The starting design is a 93-residue helical minibinder set against a GNAT family N-acetyltransferase from Bacilli.

Target sequence: MIDIKKTDELTPQELVTIFKERTKVFVVEQTCYYQEVDDDDYHCFHVRLLNDQTNELMAYSRIMQKDGYVTFGRVLVVERFRKQGLGKQLLSAVLAFIAANFPGQDVEIEAQAHLTKFYGSFGFKQTSEVYLLDNIPHCQMRLTAANI

Starting binder sequence: DAEVARLVSRFFEAYVAGDEDLFFARLAQLYIYGNGAIGKDGDDADQGQRRSMRELEEAKRRLKALARERRVRTPEEFGRVAAEVFAEVRRSR

Binder helix 2 lies along target residues 129 to 137, with Phe24, Ala25 and Ala28 against the patch formed by Leu132 and Pro137. The binder's Arg6, Arg10 and Arg26 form salt bridges with target Glu129, while helix 3 reaches target Glu29, His114 and Pro137. However plausible they look, all structures and binding effects here are computed, not measured. Each step mutates the current lead, which at first is this design.

## Step 1: positions 10 and 29

Mutating arginine 10 to serine and glutamine 29 to tyrosine decreases predicted affinity, so the starting design stays. In that design, Arg10 pairs with target Glu129, and Gln29 hydrogen bonds to the backbone of target Val130. The variant cannot be placed reliably. Tyrosine may be too bulky for the site, but the two mutations cannot be judged separately.

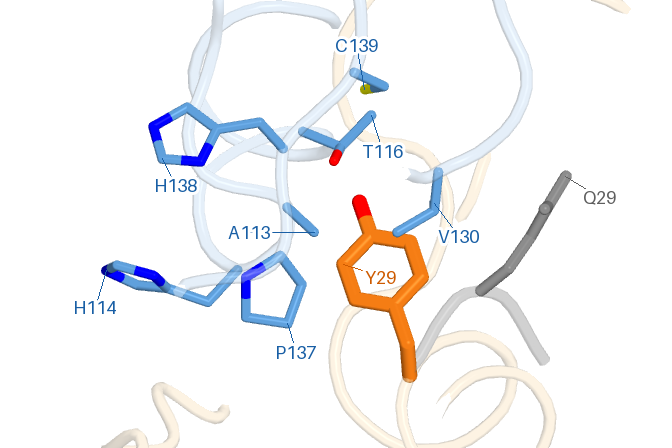
Glutamine 29 to tyrosine, overlaid on the earlier pose near target His114, Val130 and Pro137, with the old side chain gray, the new one orange and target residues blue. Throughout, dashed lines are the polar contacts of just the one model drawn; the text goes by what most predictions agree on, which may be fewer bonds.

## Step 2: positions 10 and 26

Arginine 10 to tyrosine with arginine 26 to methionine comes out behind in the prediction and is dropped. Both arginines form salt bridges with target Glu129, which neutral replacements cannot do. Less positive charge beside that glutamate is a plausible cause, though the variant's pose is too uncertain to confirm it.

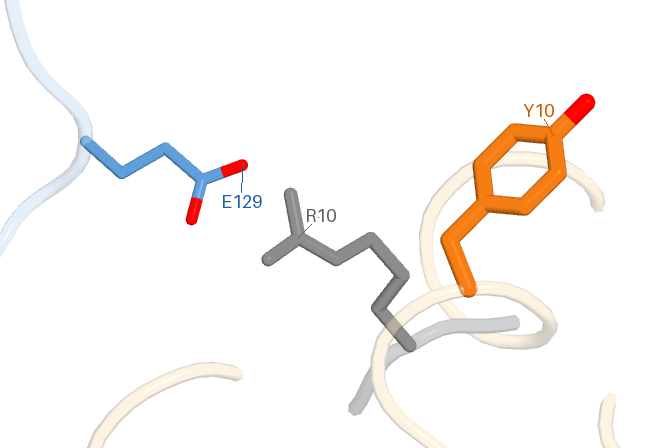
Arginine 10 to tyrosine, overlaid on the earlier pose beside target Glu129.

## Step 3: position 21

With aspartate 21 to arginine, predicted affinity increases, and the variant becomes the current lead. This helix 2 position still rests on target Leu132, and the longer side chain adds a hydrogen bond to target Asn135, which may account for the gain. Binder Gln29 also trades its packing on target Glu129 for a hydrogen bond to Gln126.

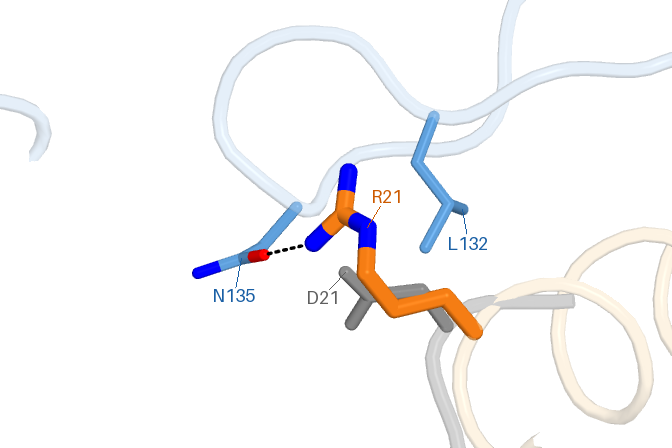
Aspartate 21 to arginine, with target Leu132 and Asn135.

## Step 4: position 46

Aspartate 46 to proline comes out far behind in the prediction and is discarded. Asp46, in helix 3, touches target Val25 and forms a salt bridge with Arg82, although it sits near the like charge of Glu29. The proline variant has no dependable pose. Proline removes the salt bridge and lacks a backbone amide hydrogen, so it may also distort the helix.

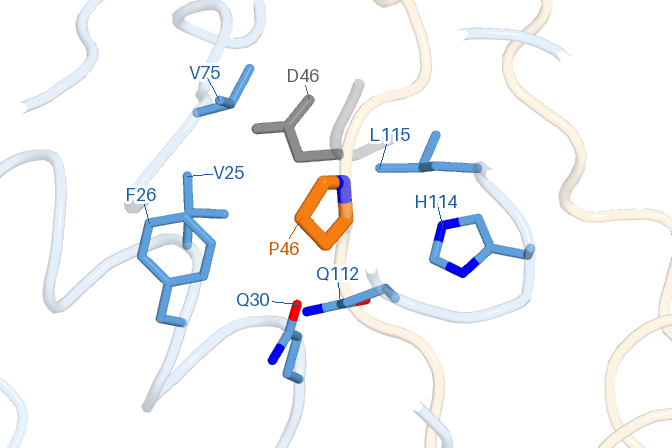
Aspartate 46 to proline, with target residues including Val25, Phe26 and His114.

## Step 5: positions 36 and 46

Glycine 36 to proline with aspartate 46 to glutamine comes out ahead in the prediction, and both carry forward. Loop position 36 only grazes target Lys117, before and after. Gln46 packs against target Val25 and Arg82, giving up the salt bridge but also the negative charge near Glu29.

Elsewhere, binder Gly39 and Asp43 gain hydrogen bonds to the target backbone at Phe118 and Leu86, respectively, while binder Gln29 loses its bond to Gln126. Relief of repulsion and a stiffer loop are both reasonable explanations, and neither is tested alone.

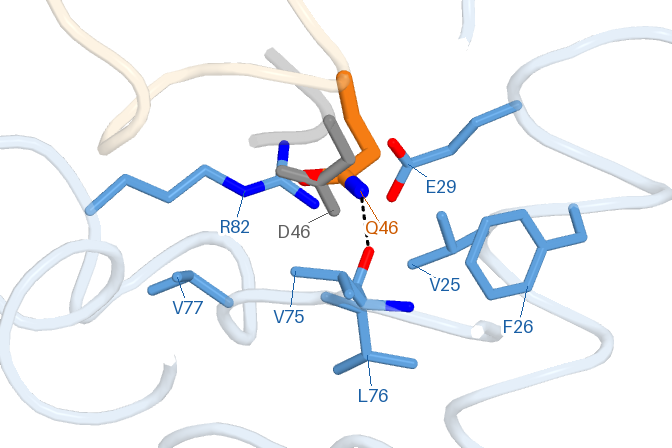
Aspartate 46 to glutamine, with target residues including Val25, Glu29 and Arg82.

## Step 6: positions 35 and 52

Predicted affinity increases on mutating asparagine 35 to aspartate and serine 52 to phenylalanine, making this the current lead. Loop residue 35 keeps its backbone hydrogen bond to target Lys117. On helix 3, Ser52 reaches only target His114, whereas Phe52 spans His114 and Pro137. An aromatic side chain suits these two rings and may supply the gain, though Asp35 could also help by placing negative charge near the lysine.

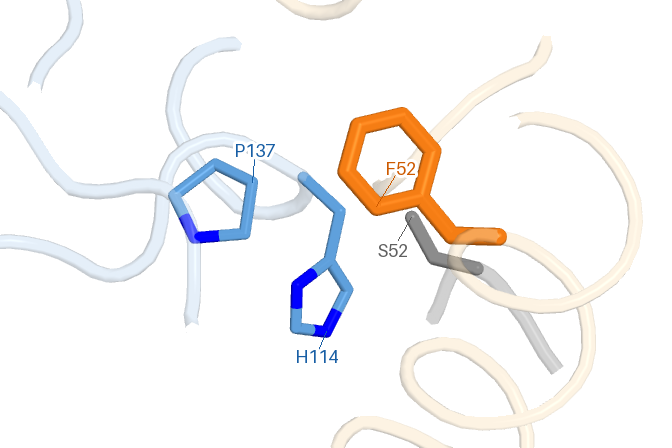
Serine 52 to phenylalanine, with target His114 and Pro137.

## Step 7: positions 52 and 56

Changing phenylalanine 52 to glutamine and leucine 56 to isoleucine sharply decreases predicted affinity, and neither is kept. Gln52 holds target His114 but loses Pro137, and Ile56 lacks the leucine's faint contact with that proline. Binder Ile32 also loses its backbone hydrogen bond to target Lys117, and binder Gln46 leaves target Arg82. Thinner packing around Pro137 may contribute, but the loss cannot be assigned to one mutation.

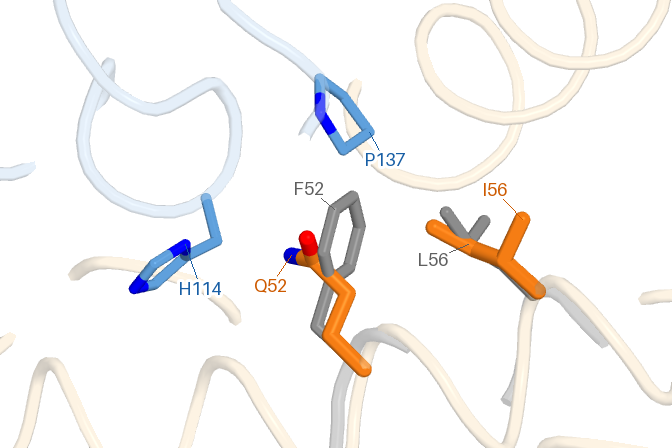
Phenylalanine 52 to glutamine and leucine 56 to isoleucine, with target His114 and Pro137.

## Step 8: positions 10 and 43

Arginine 10 to asparagine with aspartate 43 to asparagine comes out about level in the prediction, so the current lead stands. The salt bridge from position 10 to target Glu129 disappears. In the loop, Asn43 still touches target Gly85, but hydrogen bonds to the backbone at Gly87 and Lys88 instead, and binder Gln46 gains a bond to the backbone of target Val77. Either Arg10 is dispensable or the new bonds offset its loss.

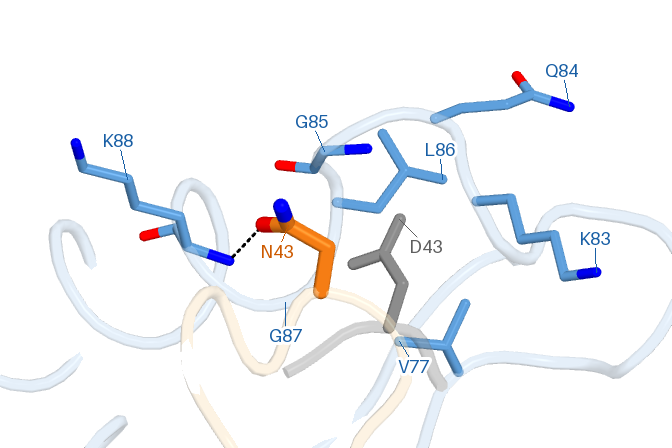
Aspartate 43 to asparagine, with target residues including Gly85, Gly87 and Lys88.

## Step 9: positions 24 and 43

Predicted affinity barely moves with phenylalanine 24 to tyrosine and aspartate 43 to glutamate, and the pair is set aside. Either ring at position 24 lies against target Leu132. Glu43 loses the aspartate's hold on target Gly85 and finds no lasting partner, suggesting that this contact contributes little.

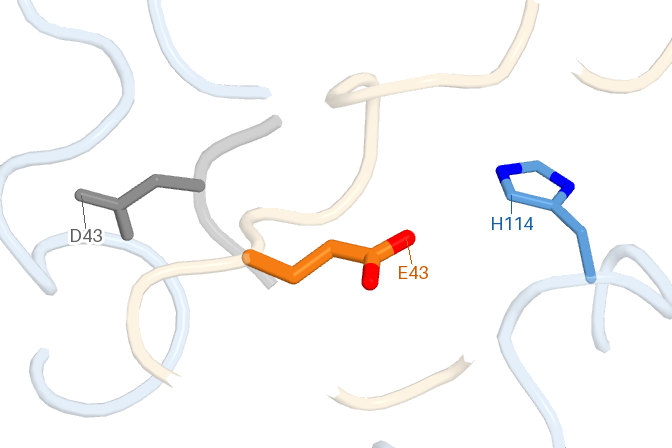
Aspartate 43 to glutamate, with the old binder overlaid on the new pose and target His114 drawn.

## Step 10: positions 36 and 43

Mutating proline 36 to aspartate and aspartate 43 to leucine leaves predicted affinity about the same, and neither carries forward. Residue 36 still only brushes target Lys117. Leu43 exchanges the Gly85 contacts for largely hydrophobic packing on target Val75, Gly87, Leu115 and Phe118. Binder Asp44 picks up target Lys83, while binder Ala45 loses its backbone hydrogen bond to target His114. These gains and losses may cancel.

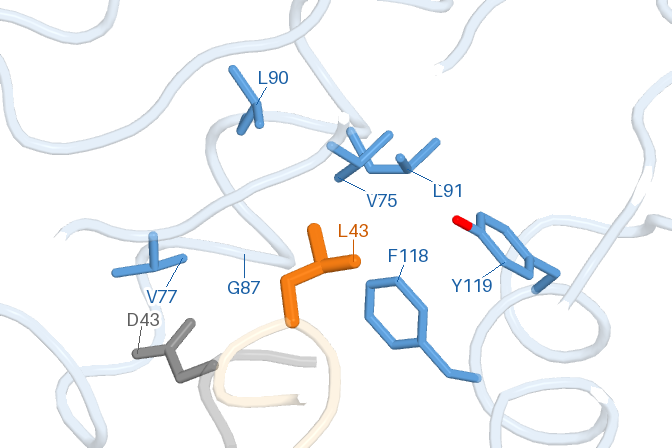
Aspartate 43 to leucine, with target residues including Val75, Gly87 and Phe118.

## Step 11: positions 21 and 56

Arginine 21 to glutamine with leucine 56 to glycine roughly ties in the prediction, leaving the current lead in place. Gln21 stays on target Leu132 without bonding to Asn135, and Gly56 gives up a marginal contact with target Pro137. Neither lost interaction appears essential in this design.

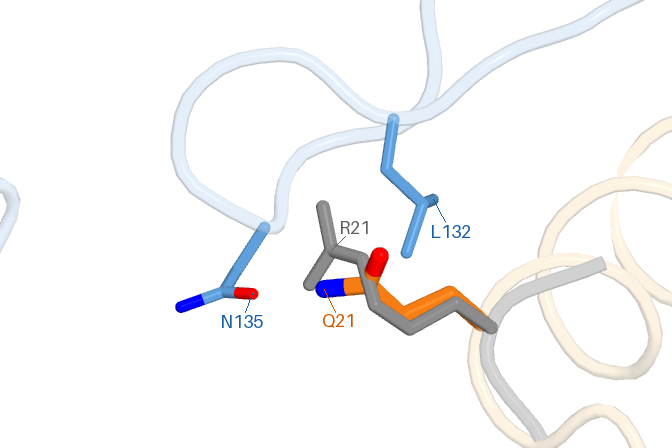
Arginine 21 to glutamine, with target Leu132 and Asn135.

## Step 12: positions 39 and 43

With glycine 39 to serine and aspartate 43 to glutamate, predicted affinity holds about steady, and the current lead stays. Ser39 loses the backbone hydrogen bond with target Phe118 and only skims His114, Leu115 and Phe118, while Glu43 again has no stable contact. There may be compensation elsewhere, as binder Gln29 bonds to target Gln126 and binder Phe52 reaches target Ala113.

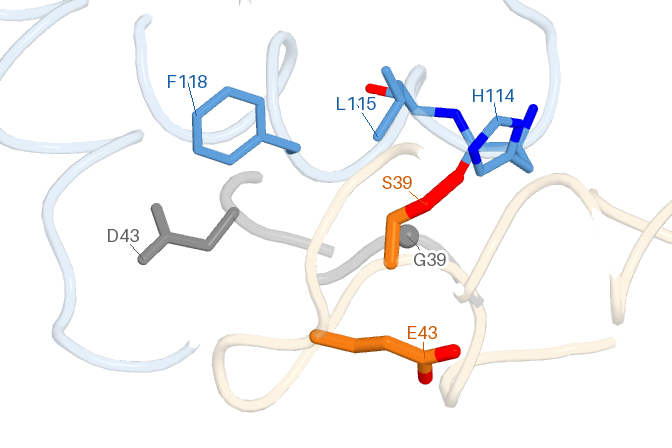
Glycine 39 to serine and aspartate 43 to glutamate, with the old binder overlaid on the new pose near target His114, Leu115 and Phe118.

## Step 13: positions 21 and 52

The variant with arginine 21 to phenylalanine and phenylalanine 52 to histidine comes out far behind in the prediction and is dropped. Phe21 touches target Leu132, but its side chain cannot hydrogen bond to Asn135. The smaller, more polar His52 keeps target His114 and loses Pro137. Step 11 tolerates losing the Asn135 bond, so that alone is unlikely to explain the result.

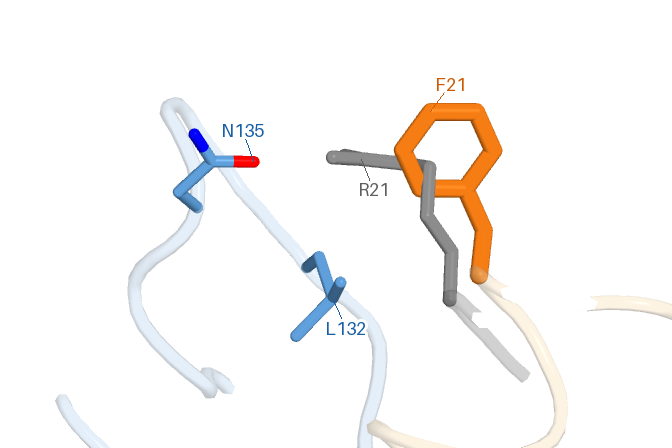
Arginine 21 to phenylalanine, with target Leu132 and Asn135.

## Step 14: position 24

On its own, phenylalanine 24 to tyrosine comes out about even in the prediction and is not adopted. The ring remains on target Leu132, with no evident benefit from the hydroxyl. Binder Asp44 gains a salt bridge with target Lys83, while binder Arg6 loses its bridge to target Glu129 and binder Ile38 leaves target His114.

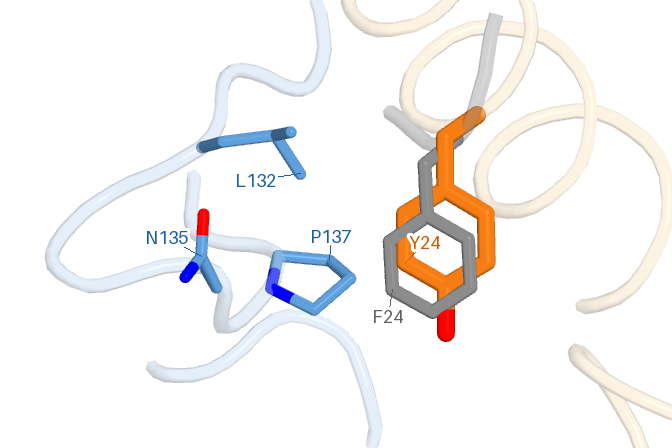
Phenylalanine 24 to tyrosine, with target Leu132, Asn135 and Pro137.

## Step 15: positions 52 and 60

Predicted affinity is essentially unchanged by phenylalanine 52 to histidine and lysine 60 to glutamate, so the current lead remains. His52 again touches target His114 without Pro137, and position 60 on helix 3 has no consistent target contact in either form. Histidine is therefore tolerated here. The drop in step 13 may come from Phe21 or from that particular combination, but the contacts do not explain the difference.

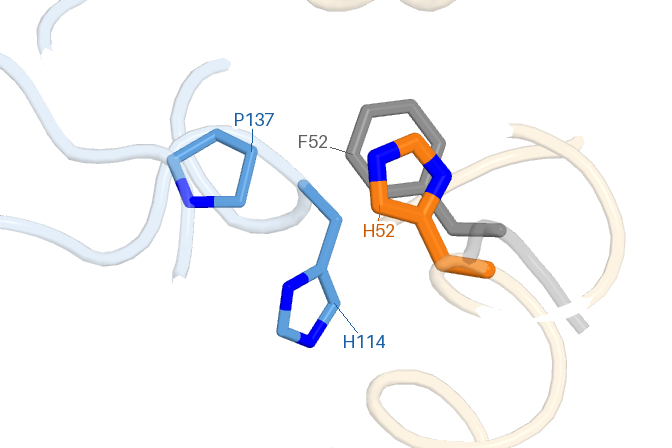
Phenylalanine 52 to histidine, with target His114 and Pro137.

## Step 16: position 21

Returning arginine 21 to aspartate comes out about level in the prediction, and Arg21 is retained. Asp21 rests on target Leu132 without the hydrogen bond to Asn135. This reverses step 3 at no clear cost, suggesting that the arginine matters less once the later mutations are present.

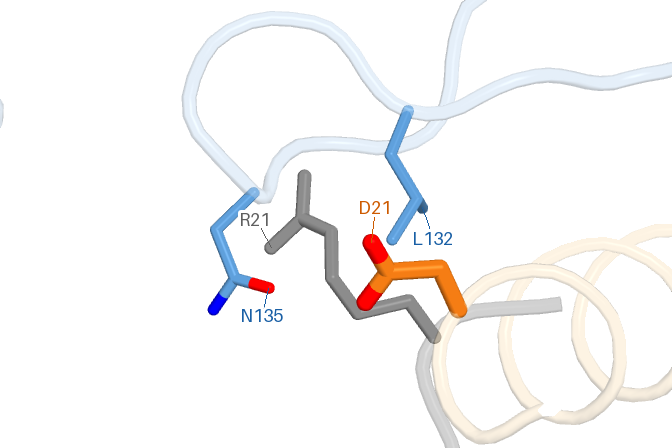
Arginine 21 to aspartate, with target Leu132 and Asn135.

## The final design and what the target favors

The best design overall is the one from step 6, which comes out far ahead of the start in the prediction. It carries aspartate 21 to arginine, asparagine 35 to aspartate, glycine 36 to proline, aspartate 46 to glutamine and serine 52 to phenylalanine, and its interface is modelled with confidence.

Final binder sequence: DAEVARLVSRFFEAYVAGDERLFFARLAQLYIYGDPAIGKDGDDAQQGQRRFMRELEEAKRRLKALARERRVRTPEEFGRVAAEVFAEVRRSR

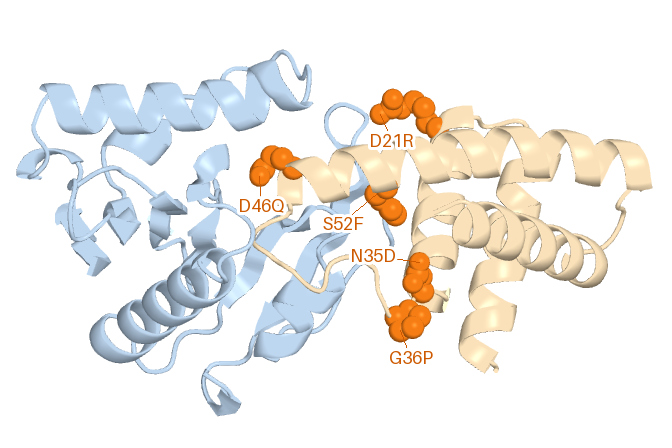
The whole final complex, with the target pale blue, the binder pale orange and the side chains that differ from the start as orange spheres.

The predictions favor a binder that covers target Leu132, Pro137 and Ala113 with nonpolar side chains, here Phe24, Ala25, Ala28, Ile32 and Met53. Beside these, binder Gln29 bonds to the backbone of target Val130, and arginines surround target Glu129. On helix 3, the favored design has neutral, polar glutamine at 46 against target Val25 and Arg82, and phenylalanine at 52 across target His114 and Pro137, although each arrives with a partner mutation. Arginine at binder position 21 helps early but is later replaceable, position 24 accepts tyrosine, and loop position 43 tolerates varied chemistry.

The predictions most clearly disfavor proline at binder position 46. On the less direct evidence of paired mutations, they also argue against removing Arg10 and Arg26 together, and against tyrosine at 29, glutamine at 52, and phenylalanine at 21 combined with histidine at 52.